# Mutating an antibody Fv against gas vesicle protein GvpG

The target is gas vesicle protein GvpG from Flavobacterium: MVKTQLQEVFGKLSPYVKNRVMPVIDILLERAEDLDSMNRKDNVDYYEDELESIMKEVRKIKYIEDQWQIMNAKLKNN

The starting Fv, numbered sequentially along each chain, is: VH: QITLKESGPTLVKPTQTLTLTCTVSGFSLTKFLMHWIRQPPGKALEWLGVITPKGRAHYNAAFMSRLTITKDNSKNQVVLTMNNMDPVDTATYYCARAEHVGAPFDYWGQGTLVTVSS VL: DIQMTQSPSSLSASVGDRVTITCKASQDILESLAWYQQKPGKAPKLLIYDADTLETGVPDRFSGSGYGTDFTFTISSLQPEDIATYFCQQSLLLPYTFGQGTKLEIK

Structure prediction before any mutation:
Amino acid sequence: MVKTQLQEVFGKLSPYVKNRVMPVIDILLERAEDLDSMNRKDNVDYYEDELESIMKEVRKIKYIEDQWQIMNAKLKNN
Amino acid sequence: QITLKESGPTLVKPTQTLTLTCTVSGFSLTKFLMHWIRQPPGKALEWLGVITPKGRAHYNAAFMSRLTITKDNSKNQVVLTMNNMDPVDTATYYCARAEHVGAPFDYWGQGTLVTVSS
Amino acid sequence: DIQMTQSPSSLSASVGDRVTITCKASQDILESLAWYQQKPGKAPKLLIYDADTLETGVPDRFSGSGYGTDFTFTISSLQPEDIATYFCQQSLLLPYTFGQGTKLEIK
Repeated sequence: MVKTQLQEVFGKLSPYVKNRVMPVIDILLERAEDLDSMNRKDNVDYYEDELESIMKEVRKIKYIEDQWQIMNAKLKNN
Repeated sequence: QITLKESGPTLVKPTQTLTLTCTVSGFSLTKFLMHWIRQPPGKALEWLGVITPKGRAHYNAAFMSRLTITKDNSKNQVVLTMNNMDPVDTATYYCARAEHVGAPFDYWGQGTLVTVSS
Repeated sequence: DIQMTQSPSSLSASVGDRVTITCKASQDILESLAWYQQKPGKAPKLLIYDADTLETGVPDRFSGSGYGTDFTFTISSLQPEDIATYFCQQSLLLPYTFGQGTKLEIK
């Protein structure tokens, strides 16, 4: 479920950004798959810490996308 | 104790294929990312690629057509194969580990100098 | 690819001096920067990651700062054993890229 949610987020990335972060995306989806396969009830603290670590990296990717959108809008308005 | 050690040929002729093996101990290849990095004499380090705990490899686009990274978790080995070697590929080759994507390289091998010459 | 430019390429200083090395990224890398020490014939050793976090076991005379594109590495009081090449590395985007290094010598 974490994996599918991340796939939806990454599917919205511009092609330019997606191509430059695709290896990072693949690694993050691998970590999300591991979270989806674990027993959350037995590992609540680890699950929450790992999820927050993954989401920290997702926020960096979103930041990169936002900066690309700003730059791309400026270039197209020339 | 965590150790990484590169092994393989030190002299390769142009057009030949380089195969290097990184042998690790003190940790599991199922838990860490393994990277290959090289340093040409007198130049900056160059990142070549990574293999994930689950065995997925990702490469620097500049080398992607010539590189293959594989591993054998039971043998504690990560293998770099680089085709069509050229004298500009002369460098010290390192393997290094990281805990996750974006993490620093916390342990490195000693490196092995590979010379590509006729 | 993100280019990392170090300054200076070499420097000479006396024991006890404060040493400063800079690293500039060609685009915003947030705090995703590490500093390594490499002694001749040896593998690189991690000193600092996330721009300002000391790796375990690293003496506190080493420090880092910066965010975005401009980063600084400092040795507060140079020791004889600090003779090495120091280089930065960005870890935001693959391929990871490295500064060309700064060779530090003792006068």

Every structure here is predicted, and every verdict on binding is computed from those models rather than measured.

1. Does VH Ala103Gly help or harm binding? Result: it helps predicted binding, and this design becomes the incumbent. Neither residue at this CDR-H3 position keeps a contact with the target, so removing the methyl group may act by letting the loop settle differently. VH Val50 and Val101 now reach target Pro23, and VH His58 reaches target Met22. Meanwhile, VH Thr52 stops packing against target Glu30, and VL Leu93 leaves target Val21.

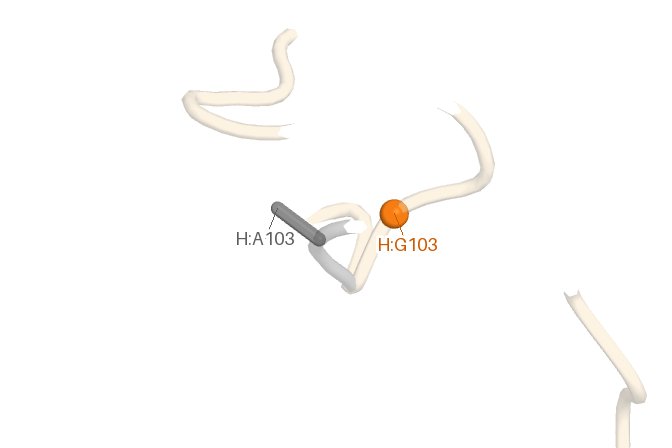
VH Ala103Gly, with old in gray and new in orange; target residues, blue in close-ups, are too distant to appear here. Each close-up shows one of several predicted models, with close polar atoms joined by dashes; a bond that most other predictions lack is treated as absent in the text.

2. Is VL Asp28Glu/Leu94Tyr a good idea or a bad one? Result: a bad one, as predicted binding drops sharply. In the incumbent, VL Asp28 grazes target Tyr63, while VL Leu94 rests against target Arg20 and Pro23 and shares a backbone hydrogen bond with that arginine. Both replacements are larger, but the variant cannot be placed reliably on the target, so the cause is unclear.

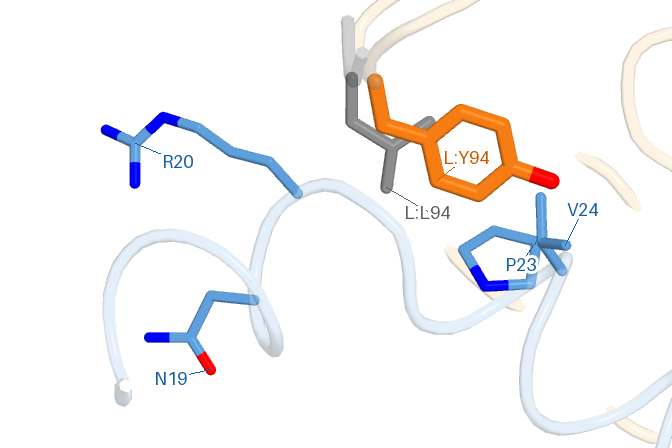
VL Leu94Tyr, overlaid on the earlier pose beside target Asn19, Arg20, Pro23 and Val24.

3. How does VL Tyr96Leu affect recognition of the target? Result: predicted recognition suffers badly. The CDR-L3 tyrosine only brushes target Pro23, and leucine makes no lasting contact. So small a loss hardly explains the outcome; perhaps the aromatic ring supports the neighbouring binding loops.

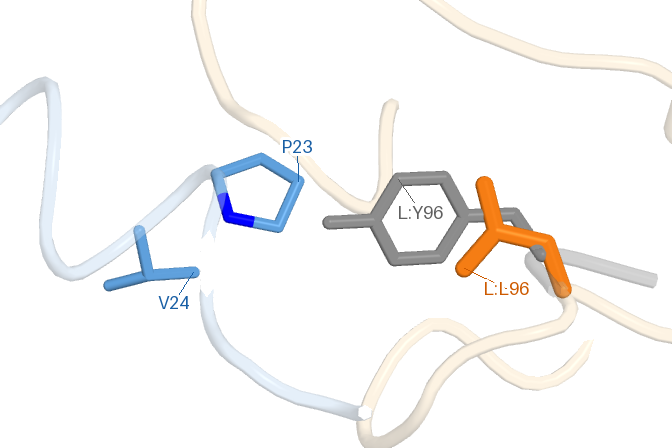
VL Tyr96Leu, with target Pro23 and Val24.

4. Does VH Arg56Asn/VL Leu94Asp help or harm? Result: it harms predicted binding. In CDR-H2, VH position 56 trades a salt bridge with target Asp26 for a hydrogen bond to target Glu30. VL Asp94 keeps the backbone bond to target Arg20 but loses target Pro23. VH Val50 also leaves that proline, and VH Thr52 leaves target Ile27. Losing a charge pair and nonpolar packing could both matter.

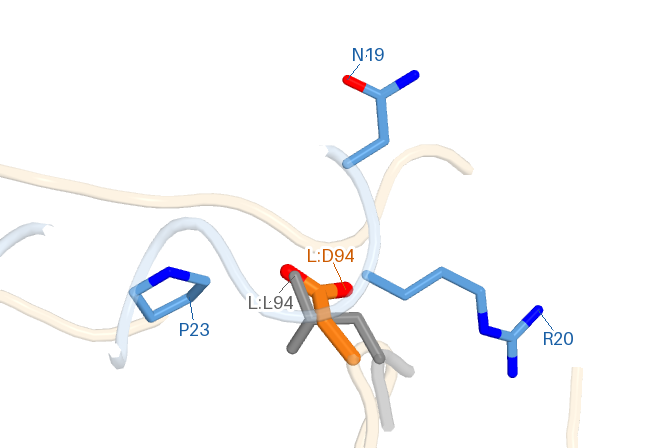
VL Leu94Asp, with target Asn19, Arg20 and Pro23.

5. VH Val101Ile/VL Tyr96Trp: good idea or bad? Result: bad, since modelled binding drops. VH Ile101 touches the same target residues as valine did, Pro23, Val24 and Ile27, so its extra carbon finds no new partner. VL Trp96 grazes target Val24 instead of Pro23, and VH Val50 loses its contact with that proline. The added bulk may fit this hydrophobic patch less well, though neither mutation is tested alone.

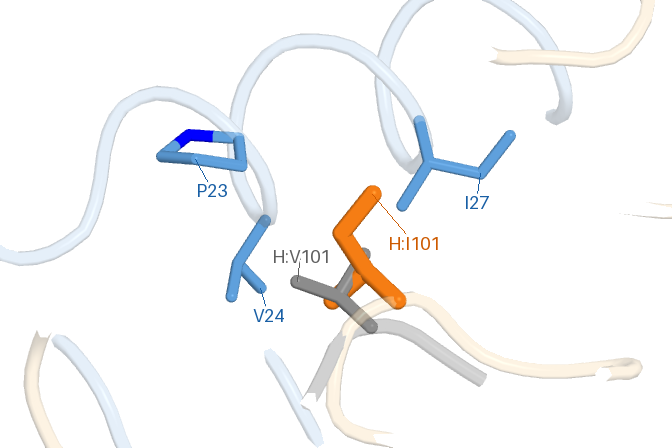
VH Val101Ile, with target Pro23, Val24 and Ile27.

6. What does VH Arg56Tyr/His58Met do to recognition? Result: recognition is predicted to suffer greatly. In the incumbent both residues hold target Asp26, VH Arg56 through a salt bridge and VH His58 through a hydrogen bond. The histidine also lies against target Met22 and Pro23. The variant has no dependable pose, but tyrosine and methionine are plausibly poorer partners for a carboxylate.

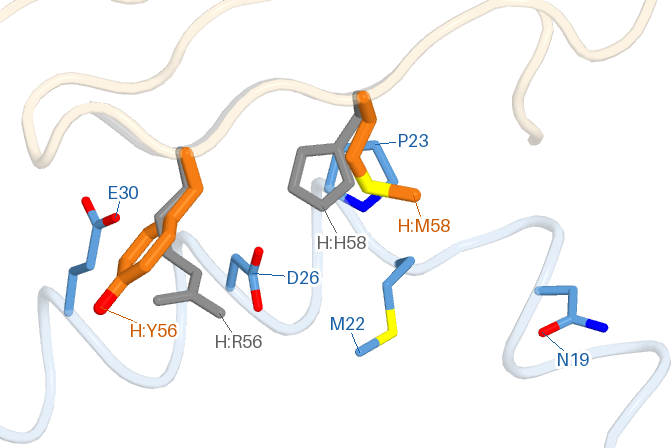
VH Arg56Tyr/His58Met, overlaid on the earlier pose near target Met22, Pro23, Asp26 and Glu30.

7. Is binding helped or harmed by VH Lys54Tyr/VL Leu94Trp? Result: harmed severely, by prediction. VH Lys54 lies along target Glu30 and forms salt bridges with target Glu33 and Asp34, which a neutral tyrosine cannot do. Tryptophan adds a large ring where VL Leu94 meets target Arg20 and Pro23. Either could be responsible, and the modelled complex is too uncertain to show new contacts.

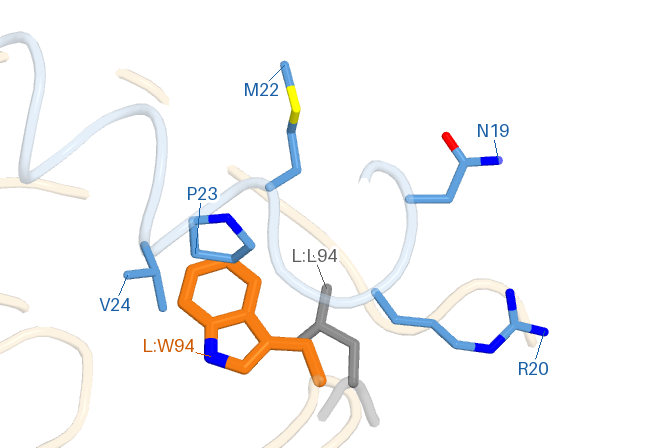
VL Leu94Trp, overlaid on the earlier pose near target Arg20, Met22, Pro23 and Val24.

8. Is VL Leu94Tyr on its own a good idea or a bad one? Result: a bad one, with lower expected affinity. Tyrosine preserves the backbone bond to target Arg20 and the packing against target Arg20 and Pro23. However, VH Arg56 loses its salt bridge to target Asp26, suggesting that the ring shifts how the Fv sits. The drop is smaller than in round 2, so VL Asp28Glu probably adds to the damage there.

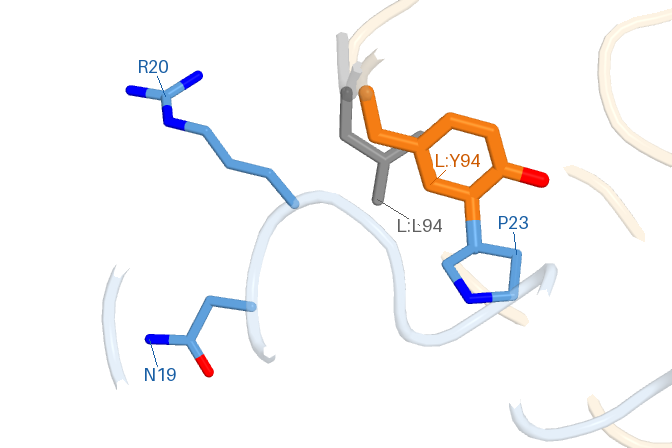
VL Leu94Tyr, with target Asn19, Arg20 and Pro23.

9. How does recognition respond to VH Leu33Tyr/VL Tyr96Thr? Result: it suffers heavily in the prediction. VH Leu33, in CDR-H1, makes a hydrophobic contact with target Ile27, and VL Tyr96 lightly touches target Pro23. No trustworthy placement emerges for the variant. Tyrosine may crowd the first site, while threonine removes the same ring that is lost in round 3.

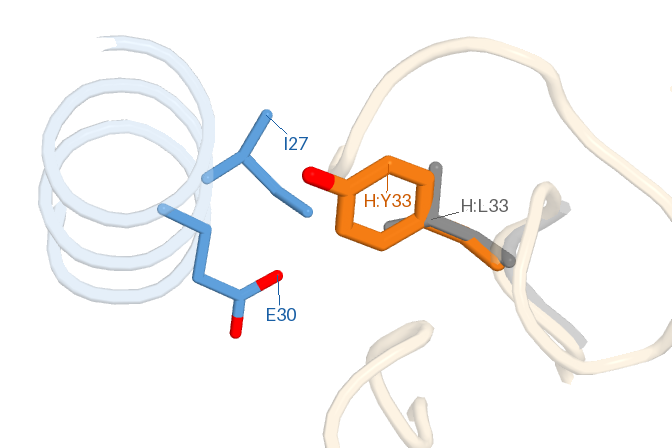
VH Leu33Tyr, overlaid on the earlier pose beside target Ile27 and Glu30.

10. Does VH Glu99Pro/Phe105Leu help or harm? Result: it helps predicted binding greatly, and both mutations join VH Gly103 in the incumbent. Neither CDR-H3 position holds the target before or after. Elsewhere, VH Thr52 regains packing against target Glu30, and VH Lys54 adds a backbone hydrogen bond with that glutamate. VH His58 gains target Ile27 while giving up target Met22 and its hydrogen bond to target Asp26, and VH Val50 leaves target Pro23. A rigid proline and a smaller hydrophobic residue may reshape the loop, but the credit belongs to the pair.

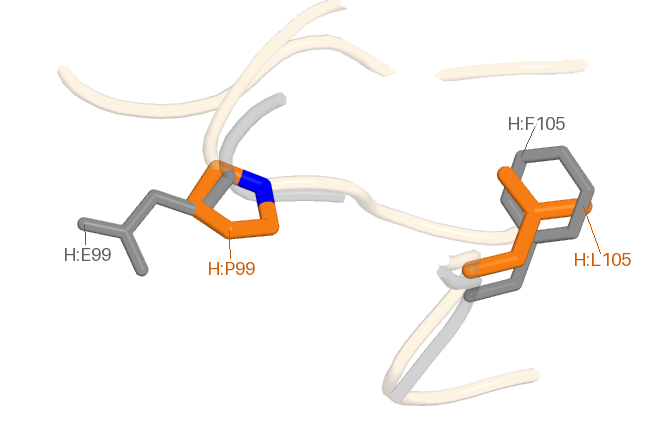
VH Glu99Pro/Phe105Leu, with no target residue near enough to draw.

11. VH Pro99Ile: good or bad for binding? Result: bad, as computed binding falls steeply. Isoleucine, like proline, has no persistent target contact, and VH Thr52 loses its packing against target Glu30. The contacts explain little, but proline's restricted backbone may hold CDR-H3 in a shape that isoleucine does not.

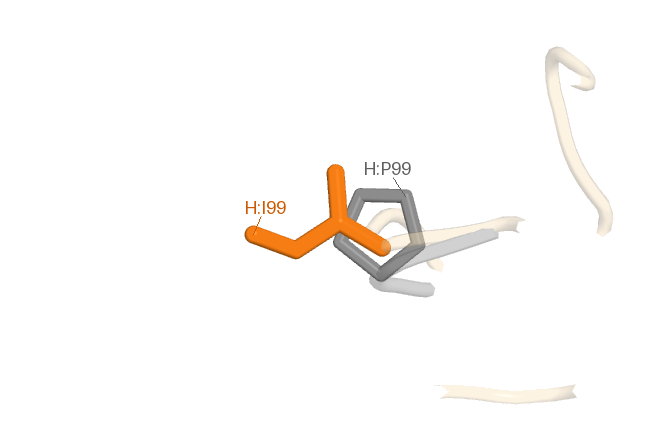
VH Pro99Ile, with no target residue within drawing distance.

12. What is the effect of VH Gly102Leu on recognition? Result: modelled recognition is far poorer. This CDR-H3 glycine only skims target Glu57 and Lys60. Leucine presses against target Val24 and Glu57, while VH Thr52 stops packing against target Glu30. New contact need not be useful contact: leucine puts a greasy group beside a charge, and it may deny the loop a backbone shape that glycine allows.

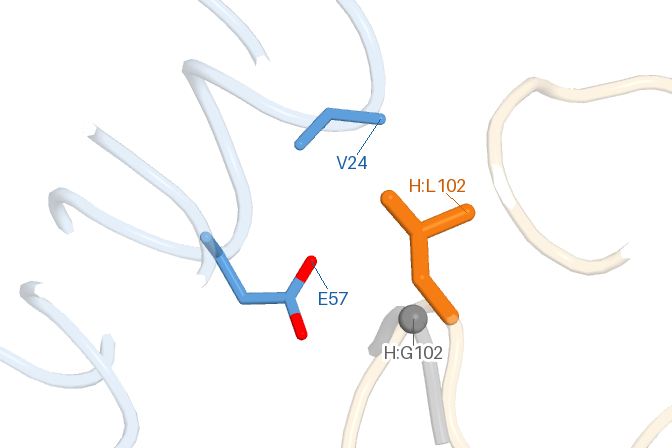
VH Gly102Leu, with target Val24 and Glu57.

13. Does VH Val101Tyr/VL Gln27Ser help or harm binding? Result: it does great harm to predicted binding. VH Val101 nestles against target Val24, Ile27 and Leu28, whereas tyrosine keeps only the first two. In CDR-L1, the shorter serine loses the hydrogen bond from VL Gln27 to target Arg20. VL Leu93 gains target Ile64, apparently too little to compensate, and either mutation could account for the decline.

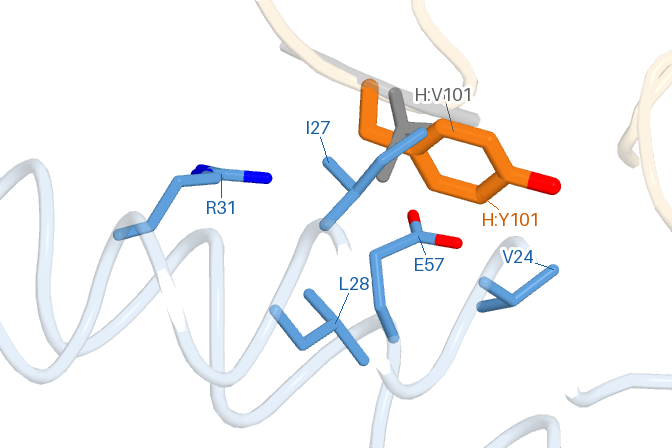
VH Val101Tyr, with target Val24, Ile27, Leu28, Arg31 and Glu57.

14. Is VH Arg56Gln/VL Leu94Asn a good move or a bad one? Result: a bad one, with much weaker binding expected. VH Arg56 by now only brushes target Asp26 and Glu30, and glutamine settles against the aspartate. VL position 94 exchanges target Pro23 for packing and backbone hydrogen bonds with target Arg20. Other polar links appear, including a salt bridge from VL Glu31 to target Lys60. Yet VH His58, His100 and Val101 lose packing against target Ile27, Arg31 and Leu28, respectively, which seems to outweigh the gains.

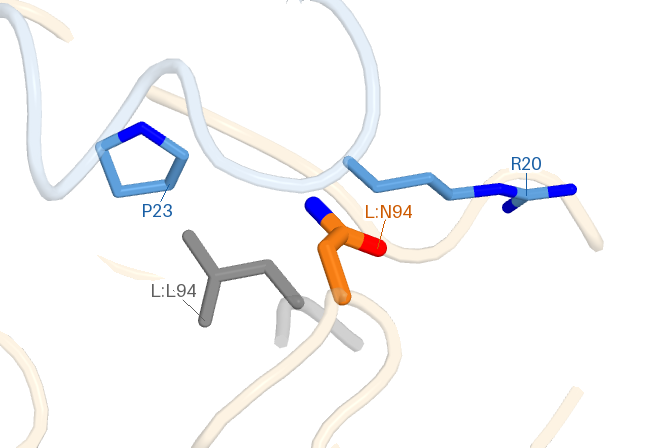
VL Leu94Asn, with target Arg20 and Pro23.

15. How does VL Leu93Trp change recognition? Result: predicted recognition deteriorates sharply. The CDR-L3 leucine sits against target Val21, a pairing of two aliphatic side chains. An indole may be too large for that spot, although without a reliable pose this remains a guess.

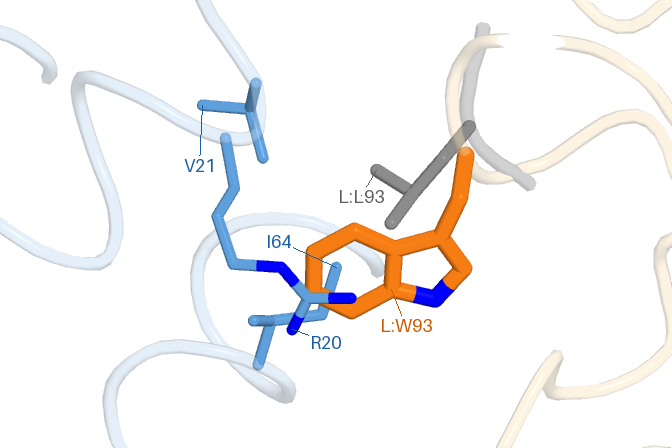
VL Leu93Trp, overlaid on the earlier pose beside target Arg20, Val21 and Ile64.

16. Does VH Leu105Phe/VL Leu30Met help or harm? Result: it harms computed binding badly. VL Met30 keeps leucine's contact with target Tyr63 and adds target Lys60, while the restored VH Phe105 still has no steady contact. VH Val50, Pro53 and Arg56 pick up packing, but the contacts gained in round 10 with target Glu30 and Ile27 disappear. That reversal suggests VH Leu105 matters, though the methionine cannot be ruled out.

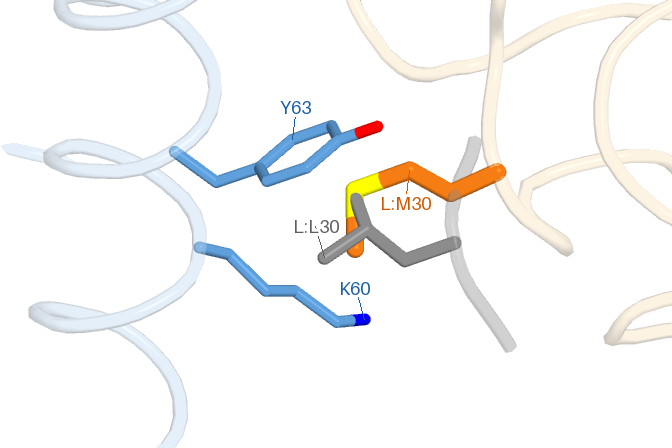
VL Leu30Met, with target Lys60 and Tyr63.

The best design overall comes from round 10. It carries VH Glu99Pro/Ala103Gly/Phe105Leu and is predicted to bind far better than the start.

Its sequence is: VH: QITLKESGPTLVKPTQTLTLTCTVSGFSLTKFLMHWIRQPPGKALEWLGVITPKGRAHYNAAFMSRLTITKDNSKNQVVLTMNNMDPVDTATYYCARAPHVGGPLDYWGQGTLVTVSS VL: DIQMTQSPSSLSASVGDRVTITCKASQDILESLAWYQQKPGKAPKLLIYDADTLETGVPDRFSGSGYGTDFTFTISSLQPEDIATYFCQQSLLLPYTFGQGTKLEIK

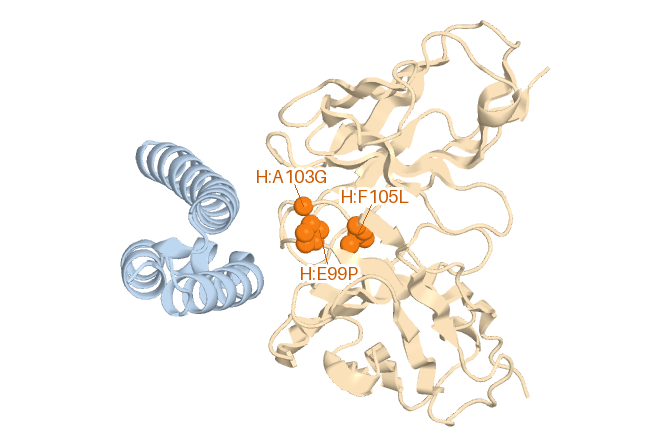
The final complex, with the target pale blue, the binder pale orange and VH Glu99Pro/Ala103Gly/Phe105Leu as orange spheres.

What does GvpG want from a binder? Against the nonpolar parts of its helices, the predictions favor modestly sized aliphatic side chains. VH Val101 covers target Val24, Ile27 and Leu28, while VL Leu92, Leu93 and Leu94 meet target Ile64, Val21 and Pro23, respectively. VL Leu30 rests against target Tyr63, and the ring of VH His58 spans target Pro23, Asp26 and Ile27.

Around this core, the favored model pairs complementary polar groups. VH Thr52 and Lys54 engage target Glu30, with the lysine also bridging to target Glu33 and Asp34. VH His100 bonds to target Arg31, and VL Gln27, Asp28, Ser32 and Asp50 meet target Arg20, Tyr63, Lys60 and Lys56, in that order. None of these positions is mutated alone, so their individual worth is uncertain.

The predicted gains come from CDR-H3 residues without steady target contacts, VH Gly103 and the VH Pro99/Leu105 pair, which probably shape the loop. The predictions also favor keeping VH Gly102 and VL Tyr96. They argue against large aromatics at VL positions 93 and 94 and, less certainly because the mutations come in pairs, against enlarging VH Val101, removing the positive charges of CDR-H2, or trading hydrophobic packing for extra polar bonds.